Q: How does a nanobody grip a site where small, greasy side chains lie among charged and polar ones, mostly on helices?

A: It has to cover the nonpolar surface without stranding a charge or crowding like charges together. The target here is cytochrome c from an unclassified Oceanobacter. All structures and outcomes come from a prediction model, and real binding may differ.

Q: The target sequence is: MKHLIVLFLLAASAATYAEHPAVEQRQQLFEEIEEQTDYLEQSVDDEHWSEVETTALKLDQQVQRLLTLFPPESSGEGRSRKAVWRHWDAFERDMMSWQMAYRDIAAAAVAEVSNEDALDQITSACRSCHRKYRSLW

The starting nanobody is: QVQLVESGGGLVQAGGTLKLSCAASGSISSFNLMAWYRQAPGKQRELVASIFSGGRAIYADSVKGRFTISKDNAENTLYLRMNSLKPEDTAVYYCKAVRRNSDRLEAYWGQGTQVTVSS

The predicted pose of the binder on its target:
């Protein structure tokens, strides 16, 4: 009796799956926004009004760009909770409120004054966003 | 383009009261900040008071407790009520408005109104 050995060649797939490119981009942009926000607060304390204006307007643009970095196919990838996509309208409103605080700080700098309410709003927005939408790791 | 026109200046004795108006040619609800500045002869222009879109006001120390900034969005007008006027309040008073236009801030100035406080 001849034994027929059928050798199935298994393609060894060490399949590497890639995260959506937006995941790395939003993580990097969050880090830049945090660094620039620290610089903004320092510039207000130092009364460097032209730096306050410039930095706050840059931060407004960075938050606007950040909103484009949550495509549905990246849902739950990286450090972002799926709640971002489940409650997209609330997330978008929170981000727009964050932008308005930066714009109010920039306008105050044109008048060479501090807007303490808007400064409190950016601190509160960062804390609230981490609690609601960022996974712990 | 927004135009700002100040009015209500004039001559008043020390201790007197004046109310300045700044009429805008368009909606003032779009401004992030409106403010009054003043410039005395031979001096730099200085901030007197500012009001944010939400209604919070900030005052220079020299006018705090005597001056009140306010706005009326329906009439598109900014106000400065000046009480207990002093000779050192004598200046040309200017209205300023600041708003976001796309990704930049735009500032608008009025031409000024003279306030003279006699001793």
């Amino acid at each position: 009796m001849k034994h027929l050995i059928v050798l199935f060649l298994l393609a060894a797939s060490a399949a590497t799956y890639a995260e959506h490119p937006a995941v790395e981009q939003r993580q990097q942009l969050f880090e830049e926004i945090e660094e620039q926000t620290d610089y903004l607060e320092q510039s207000v304390d130092d009364e460097h009004w032209s730096e306050v204006e410039t930095t706050a307007l840059k931060l407004d643009q960075q938050v606007q760009r950040l909103l484009t970095l949550f495509p549905p196919e990246s849902s739950g990838e990286g450090r972002s909770r799926k709640a971002v996509w489940r409650h997209w309208d609330a997330f978008e409103r929170d981000m727009m409120s964050w932008q308005m605080a930066y714009r109010d700080i920039a306008a105050a700098a044109v008048a060479e004054v501090s807007n303490e309410d808007a400064l409190d709003q950016i601190t509160s927005a960062c804390r609230s966003c981490h609690r609601k939408y960022r996974s712990l790791w | 383009q927004v135009q700002l026109v100040e009015s209500g200046g004039g001559l008043v004795q020390a201790g007197g009261t004046l109310k300045l108006s700044c009429a805008a040619s368009g909606s003032i609800s779009s401004f992030n900040l409106m403010a009054w500045y003043r410039q005395a002869p031979g001096k730099q222009r200085e901030l007197v008071a500012s009001i944010f879109s939400g209604g919070r006001a900030i005052y220079a120390d020299s006018v705090k407790g005597r001056f009140t900034i306010s706005k009326d969005n329906a009439e598109n007008t900014l106000y400065l009520r000046m009480n207990s006027l002093k000779p050192e309040d004598t200046a040309v008073y200017y209205c300023k408005a600041v708003r976001r236009n796309s990704d930049r801030l735009e500032a608008y100035w009025g031409q000024g109104t003279q306030v003279t406080v006699s001793s």

How do we compare mutants?

A: Each is judged against the parent sequence, the best design so far. Swaps are always in the nanobody, and numbering is sequential along each chain, with no antibody scheme. The starting design has no reliable docked position.

Q: What happens with leucine 33 to glutamine in CDR1 and serine 50 to phenylalanine in CDR2?

A: The pair is predicted to weaken binding. The mutant's position is also uncertain, so contacts offer no explanation.

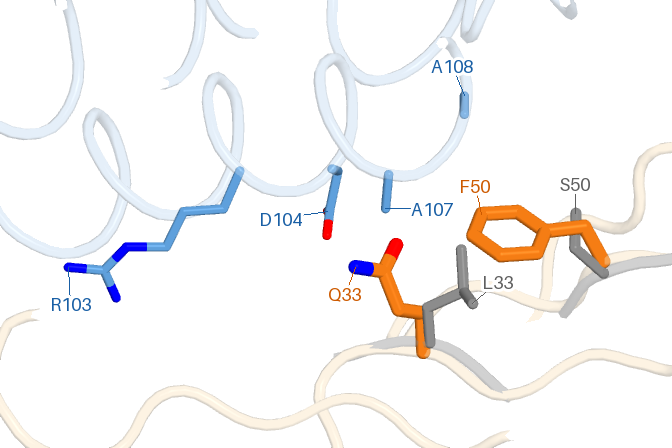
Leucine 33 to glutamine and serine 50 to phenylalanine, overlaid near target Arg103, Asp104, Ala107 and Ala108, with old side chains gray, new ones orange and target residues blue. Only one of the repeated predictions is pictured each time, with dashes for its possible hydrogen bonds; the discussion ignores those that don't recur across predictions.

Q: And isoleucine 58 to phenylalanine in CDR2, with leucine 105 to tyrosine in CDR3?

A: These aromatic swaps are expected to weaken binding. Again, neither design docks clearly enough to show why.

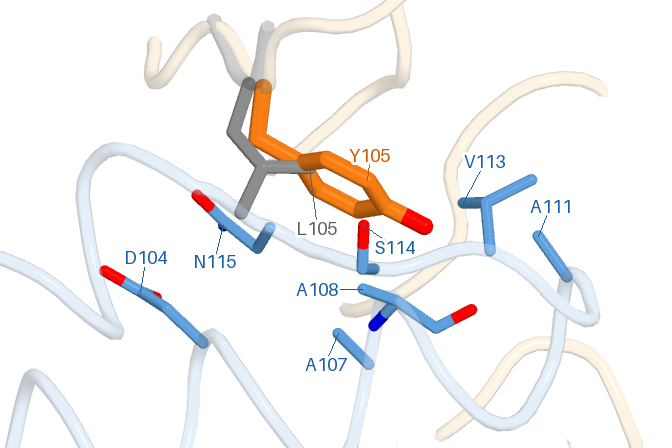
Leucine 105 to tyrosine, overlaid near target Ala107, Ala111 and Val113.

Q: What about arginine 56 to lysine in CDR2 and aspartate 103 to tyrosine in CDR3, neither with known contacts?

A: This mutant is predicted to strengthen binding greatly and becomes the parent sequence. It docks with Lys56 in a salt bridge to target Asp117, while Tyr103 makes no lasting contact. Losing an acid may help against this acid-rich site, but neither swap can take sole credit.

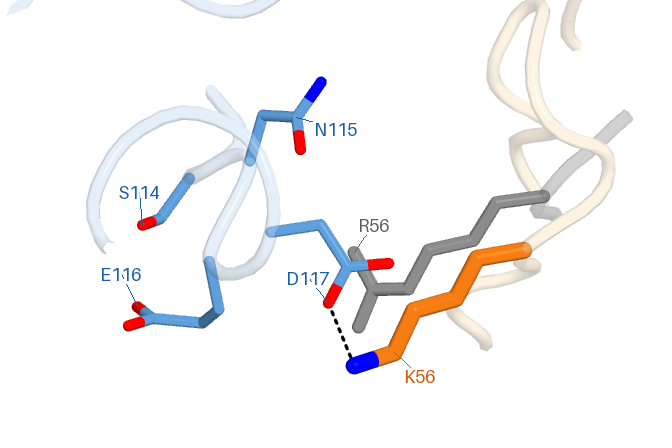
Arginine 56 to lysine, with target Asn115, Glu116 and Asp117.

Q: Binder Asn32 hydrogen-bonds to target Asp104 and rests on Ala107. Binder Arg100 pairs with target Glu53 and lies against Leu57, Ala106 and Ala107. What of asparagine 32 to lysine with arginine 100 to lysine?

A: The prediction is much weaker binding, and the docking becomes uncertain. Lysine may be too long to replace the asparagine, but either swap could be responsible.

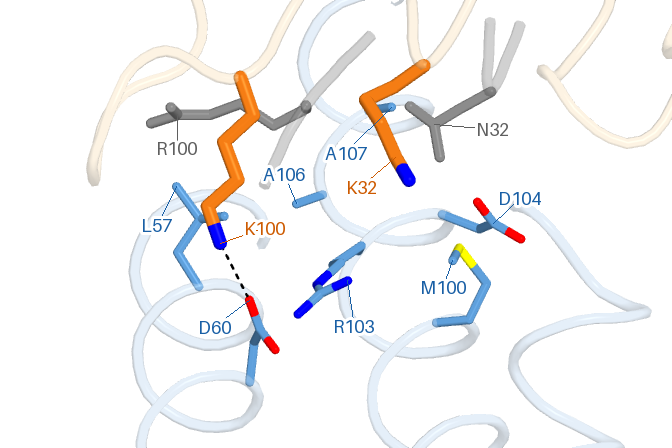
Arginine 100 to lysine and asparagine 32 to lysine, with target Leu57, Asp104 and Ala107.

Q: Arg100 still has those contacts. How does arginine 100 to valine fare alone?

A: It is predicted to strengthen binding greatly and is carried forward. Val100 lies against target Arg103 and Ala107. The salt bridge goes, as do contacts from binder Asn101 and Ser102, but binder Leu33, Ile58 and Leu105 now reach target Ala107, Val113 and Glu53, respectively. A compact nonpolar residue probably lets the loops settle onto the alanine-rich surface.

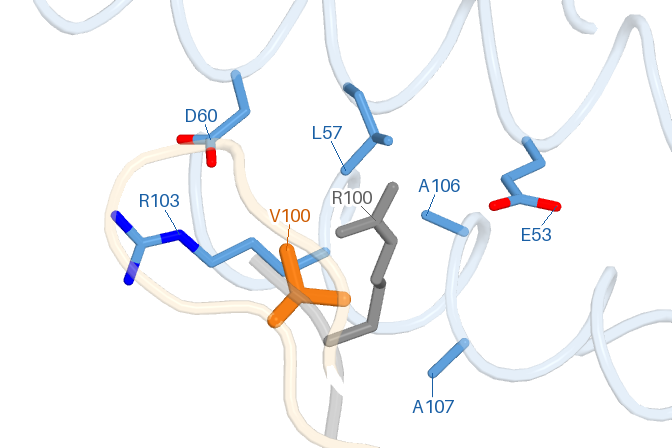
Arginine 100 to valine, with target Glu53, Leu57, Arg103 and Ala107.

Q: Binder Leu105 touches target Glu53 and Val110. What does leucine 105 to phenylalanine do?

A: It is predicted to weaken binding. The ring keeps both neighbours, and binder Ser102 gains hydrogen bonds to target Asp60, so the contacts do not explain the loss. A rigid ring may fit less well than a flexible chain.

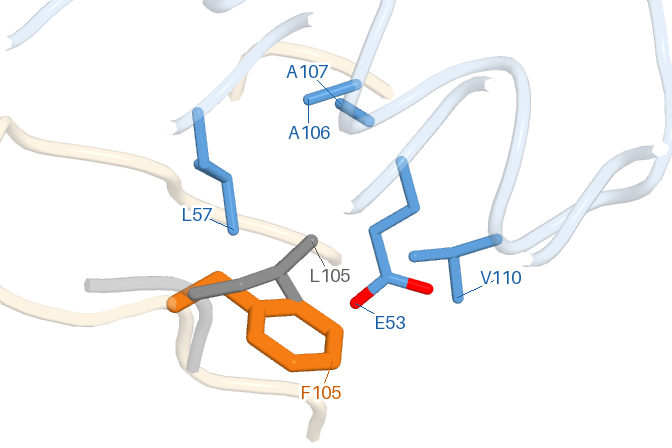
Leucine 105 to phenylalanine, with target Glu53, Leu57 and Val110.

Q: What about glycine 54 to asparagine and arginine 104 to glycine, where neither old residue steadily touches the target?

A: Together they are expected to strengthen binding, and both enter the parent sequence. Asn54 hydrogen-bonds to target Asp117, and binder Leu105 adds a contact with target Leu57. The new hydrogen bond is a plausible cause, though Gly104, which has no steady partner, could help by loosening CDR3.

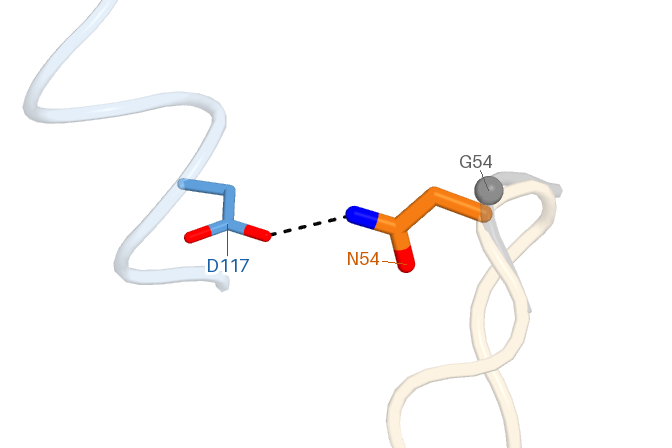
Glycine 54 to asparagine, with target Asp117.

Q: Binder Lys56 lies against target Asp117 in a salt bridge. Does going back, lysine 56 to arginine, matter?

A: Predicted binding is essentially unchanged, so lysine stays. Arginine makes the same contacts, suggesting that either positive side chain serves in this setting.

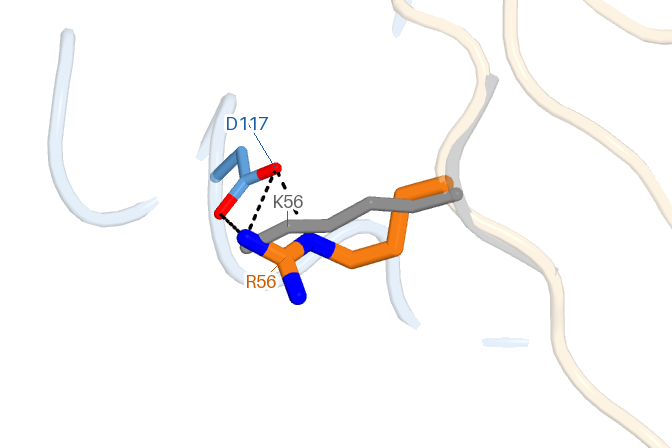
Lysine 56 to arginine, with target Asp117.

Q: Binder Asn54 bonds to target Asp117, and binder Val100 now touches target Leu57 and Arg103. What follows from asparagine 54 to histidine with valine 100 to aspartate?

A: The mutant is predicted to weaken binding severely. His54 only grazes Asp117. Asp100 forms a salt bridge with Arg103 but leaves Leu57. New contacts appear elsewhere, yet binder Asn32 loses target Asp104 and binder Ile58 loses target Val113. The ion pair apparently cannot repay these losses, though the blame cannot be divided between the swaps.

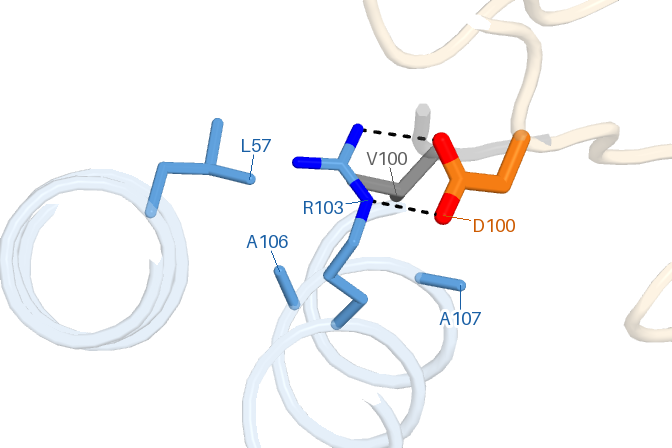
Valine 100 to aspartate, with target Leu57, Arg103 and Ala107.

Q: Binder Ser50 just brushes target Val113. How about serine 50 to glutamate?

A: Weaker binding is predicted. Glu50 presses on Val113, while binder Ile58 loses its contact there. The longer side chain seems to displace a better nonpolar partner.

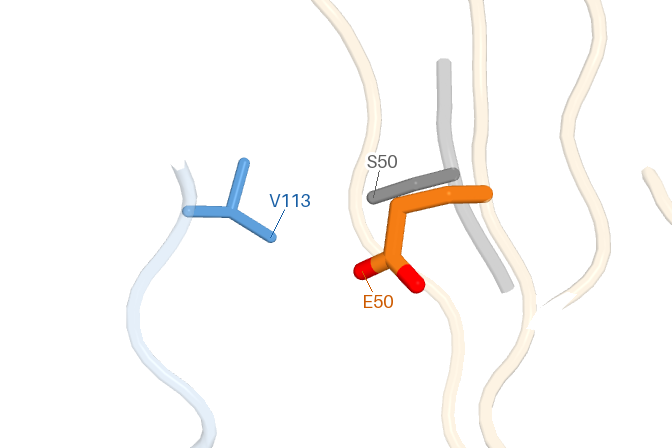
Serine 50 to glutamate, with target Val113.

Q: Binder Lys96 skims target Val110, and binder Leu105 covers target Glu53, Leu57 and Val110. What of lysine 96 to methionine with leucine 105 to lysine?

A: Binding is expected to stay about level, and the parent sequence stands. Met96 only skims target Ala111. Lys105 keeps Val110 and makes a salt bridge with Glu53, but gives up Leu57, perhaps an even trade.

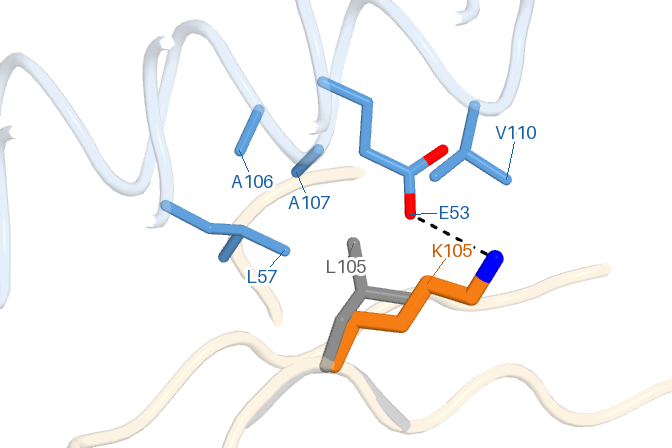
Leucine 105 to lysine, with target Glu53, Leu57 and Val110.

Q: Binder Ser102 hydrogen-bonds through its backbone to target Gln61, and binder Asn54 still holds target Asp117. What about asparagine 54 to aspartate with serine 102 to lysine?

A: This pair is predicted to weaken binding sharply. Lys102 keeps the backbone bond, whereas Asp54 puts a negative charge beside Asp117. Repulsion is the likely cause, although this mutant does not separate the swaps.

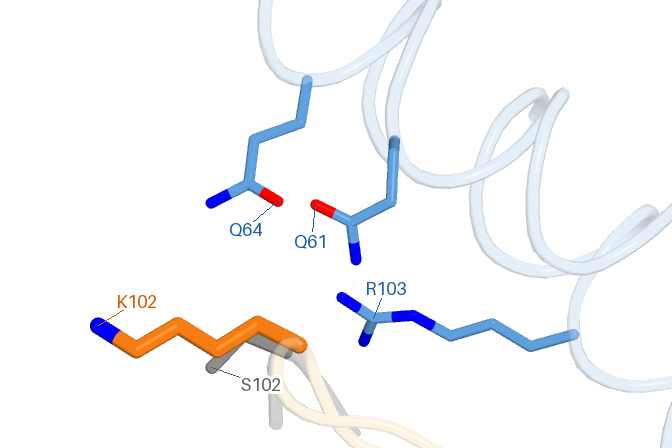
Serine 102 to lysine, with target Gln61, Gln64 and Arg103.

Q: Binder Asn101 hardly reaches target Asp60 and Arg103. What happens with asparagine 101 to tyrosine and, at that backbone-bonded neighbour, serine 102 to isoleucine?

A: The model predicts no real change in binding, and neither is kept. Tyr101 remains peripheral. Ile102 retains the backbone bond and leans on target Asp60, Gln61 and Gln64, while binder Leu105 loses target Leu57. Extra nonpolar bulk may earn little on this polar edge.

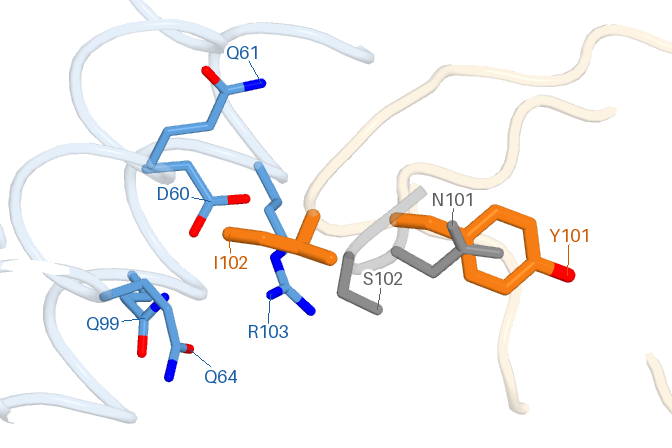
Serine 102 to isoleucine and asparagine 101 to tyrosine, with target Asp60, Gln61 and Gln64.

Q: Binder Phe52 spans target Ala108, Val113 and Asn115. What does phenylalanine 52 to proline do?

A: The swap is predicted to weaken binding. Proline scarcely reaches Asn115, and binder Asn54 and Lys56 both lose target Asp117. The ring probably both covers the surface and helps position CDR2, though proline may also distort the backbone.

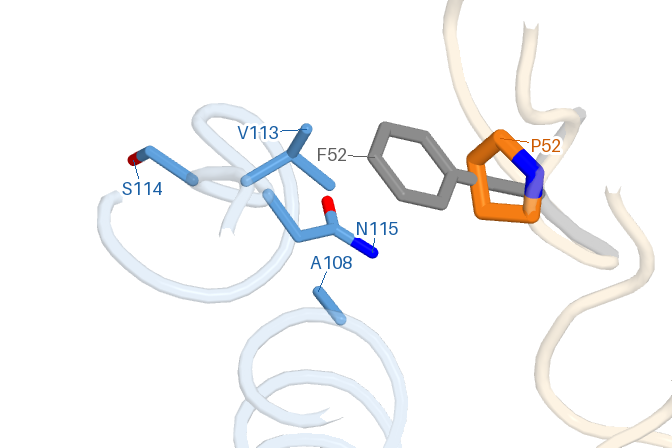
Phenylalanine 52 to proline, with target Ala108, Val113 and Asn115.

Q: What about asparagine 54 to aspartate alone, at the hydrogen bond to target Asp117?

A: On its own, it is predicted to weaken binding greatly. The shape is nearly identical, but a hydrogen-bond donor becomes a like charge beside Asp117. That repulsion could account for the earlier paired result without any harm from Lys102.

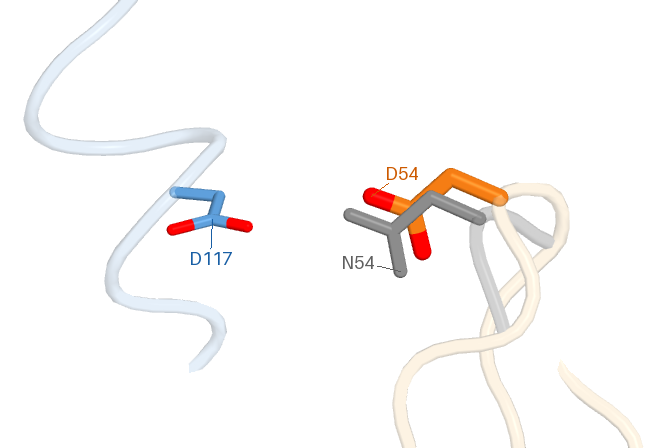
Asparagine 54 to aspartate, with target Asp117.

Q: Binder Ile58 rests on target Val113, and binder Asn101 barely meets target Asp60 and Arg103. How do isoleucine 58 to leucine and asparagine 101 to glutamate fare?

A: Predicted binding holds about steady, so the parent sequence remains. Leu58 still covers Val113, and Glu101 stays on the fringe, probably too loosely engaged for its charge to matter. Binder Leu105 gains target Ala106 as binder Phe52 loses target Ala108.

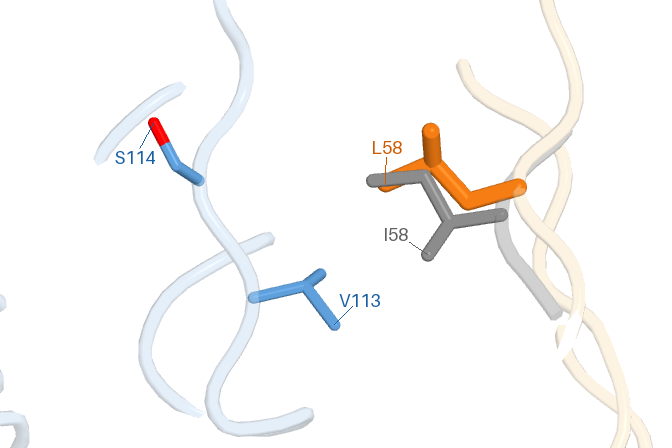
Isoleucine 58 to leucine, with target Val113 and Ser114.

Q: Binder Val98 sits on target Ala107 and Val110, and binder Phe52 on target Ala108, Val113 and Asn115. What of phenylalanine 52 to asparagine with valine 98 to glutamine?

A: They are expected to weaken binding drastically, and no reliable docked position remains. Two polar amides presumably make poor covers for a nonpolar patch, though their separate effects are unknown.

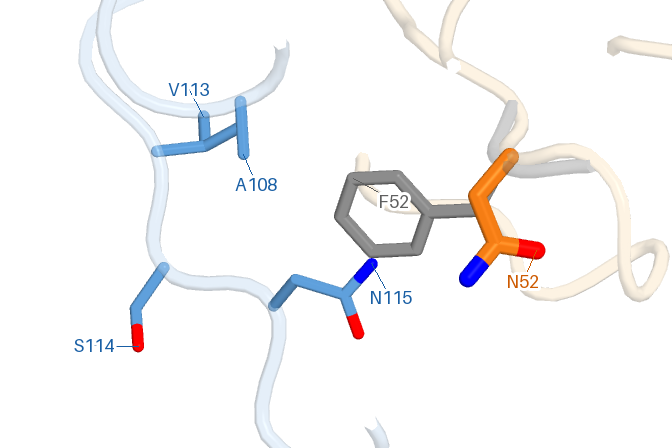
Phenylalanine 52 to asparagine, overlaid near target Ala108, Val113 and Asn115.

Q: With binder Ser50 brushing target Val113 and binder Val98 on target Ala107 and Val110, what about serine 50 to phenylalanine plus valine 98 to isoleucine?

A: The mutant is predicted to weaken binding. Ile98 keeps valine's partners. Phe50 reaches Val113, but binder Ile58 loses it, and binder Phe52 and Lys56 also lose some packing. As with glutamate, crowding at position 50 is plausible, though isoleucine may contribute.

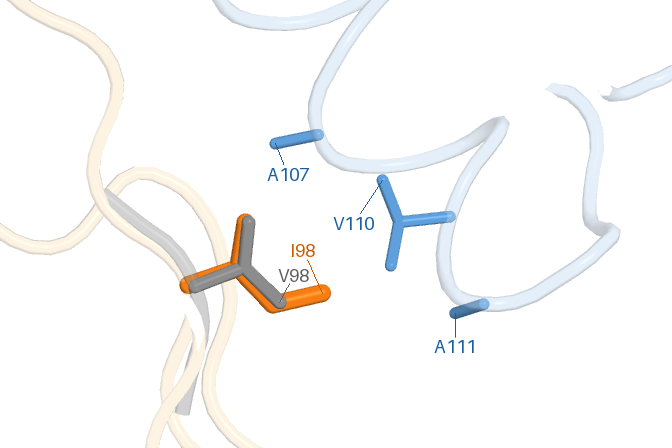
Valine 98 to isoleucine, with target Ala107, Val110 and Ala111.

Q: Which design comes out best?

A: The one carrying glycine 54 to asparagine, arginine 56 to lysine, arginine 100 to valine, aspartate 103 to tyrosine and arginine 104 to glycine. It has a confidently modelled interface and is predicted to bind far better than the start.

Its sequence is: QVQLVESGGGLVQAGGTLKLSCAASGSISSFNLMAWYRQAPGKQRELVASIFSNGKAIYADSVKGRFTISKDNAENTLYLRMNSLKPEDTAVYYCKAVRVNSYGLEAYWGQGTQVTVSS

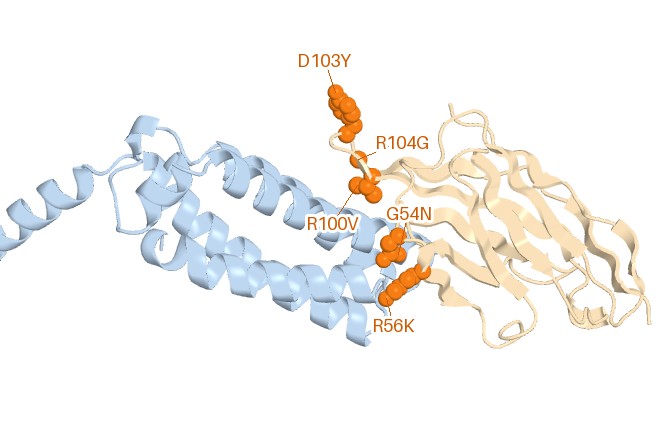
The final complex, with the target pale blue, the nanobody pale orange and side chains that differ from the start as orange spheres.

Q: So what does this target want from a binder?

A: The predictions favor nonpolar cover for the target's Leu57 and its stretch from Ala107 to Val113. The binder supplies this with Leu33, an aromatic Phe52, isoleucine or leucine at 58, compact valines at 98 and 100, and a flexible chain such as leucine at 105.

Around that core, they favor matched polar partners: binder Asn32 for target Asp104, and binder Asn54 plus lysine or arginine at 56 for target Asp117. Binder positions 101 and 102 appear tolerant, the latter bonding through its backbone.

They disfavor an acid at binder position 54, large side chains at 50, a ring at 105, loss of the ring at 52, and charge at 100, even when it makes a salt bridge.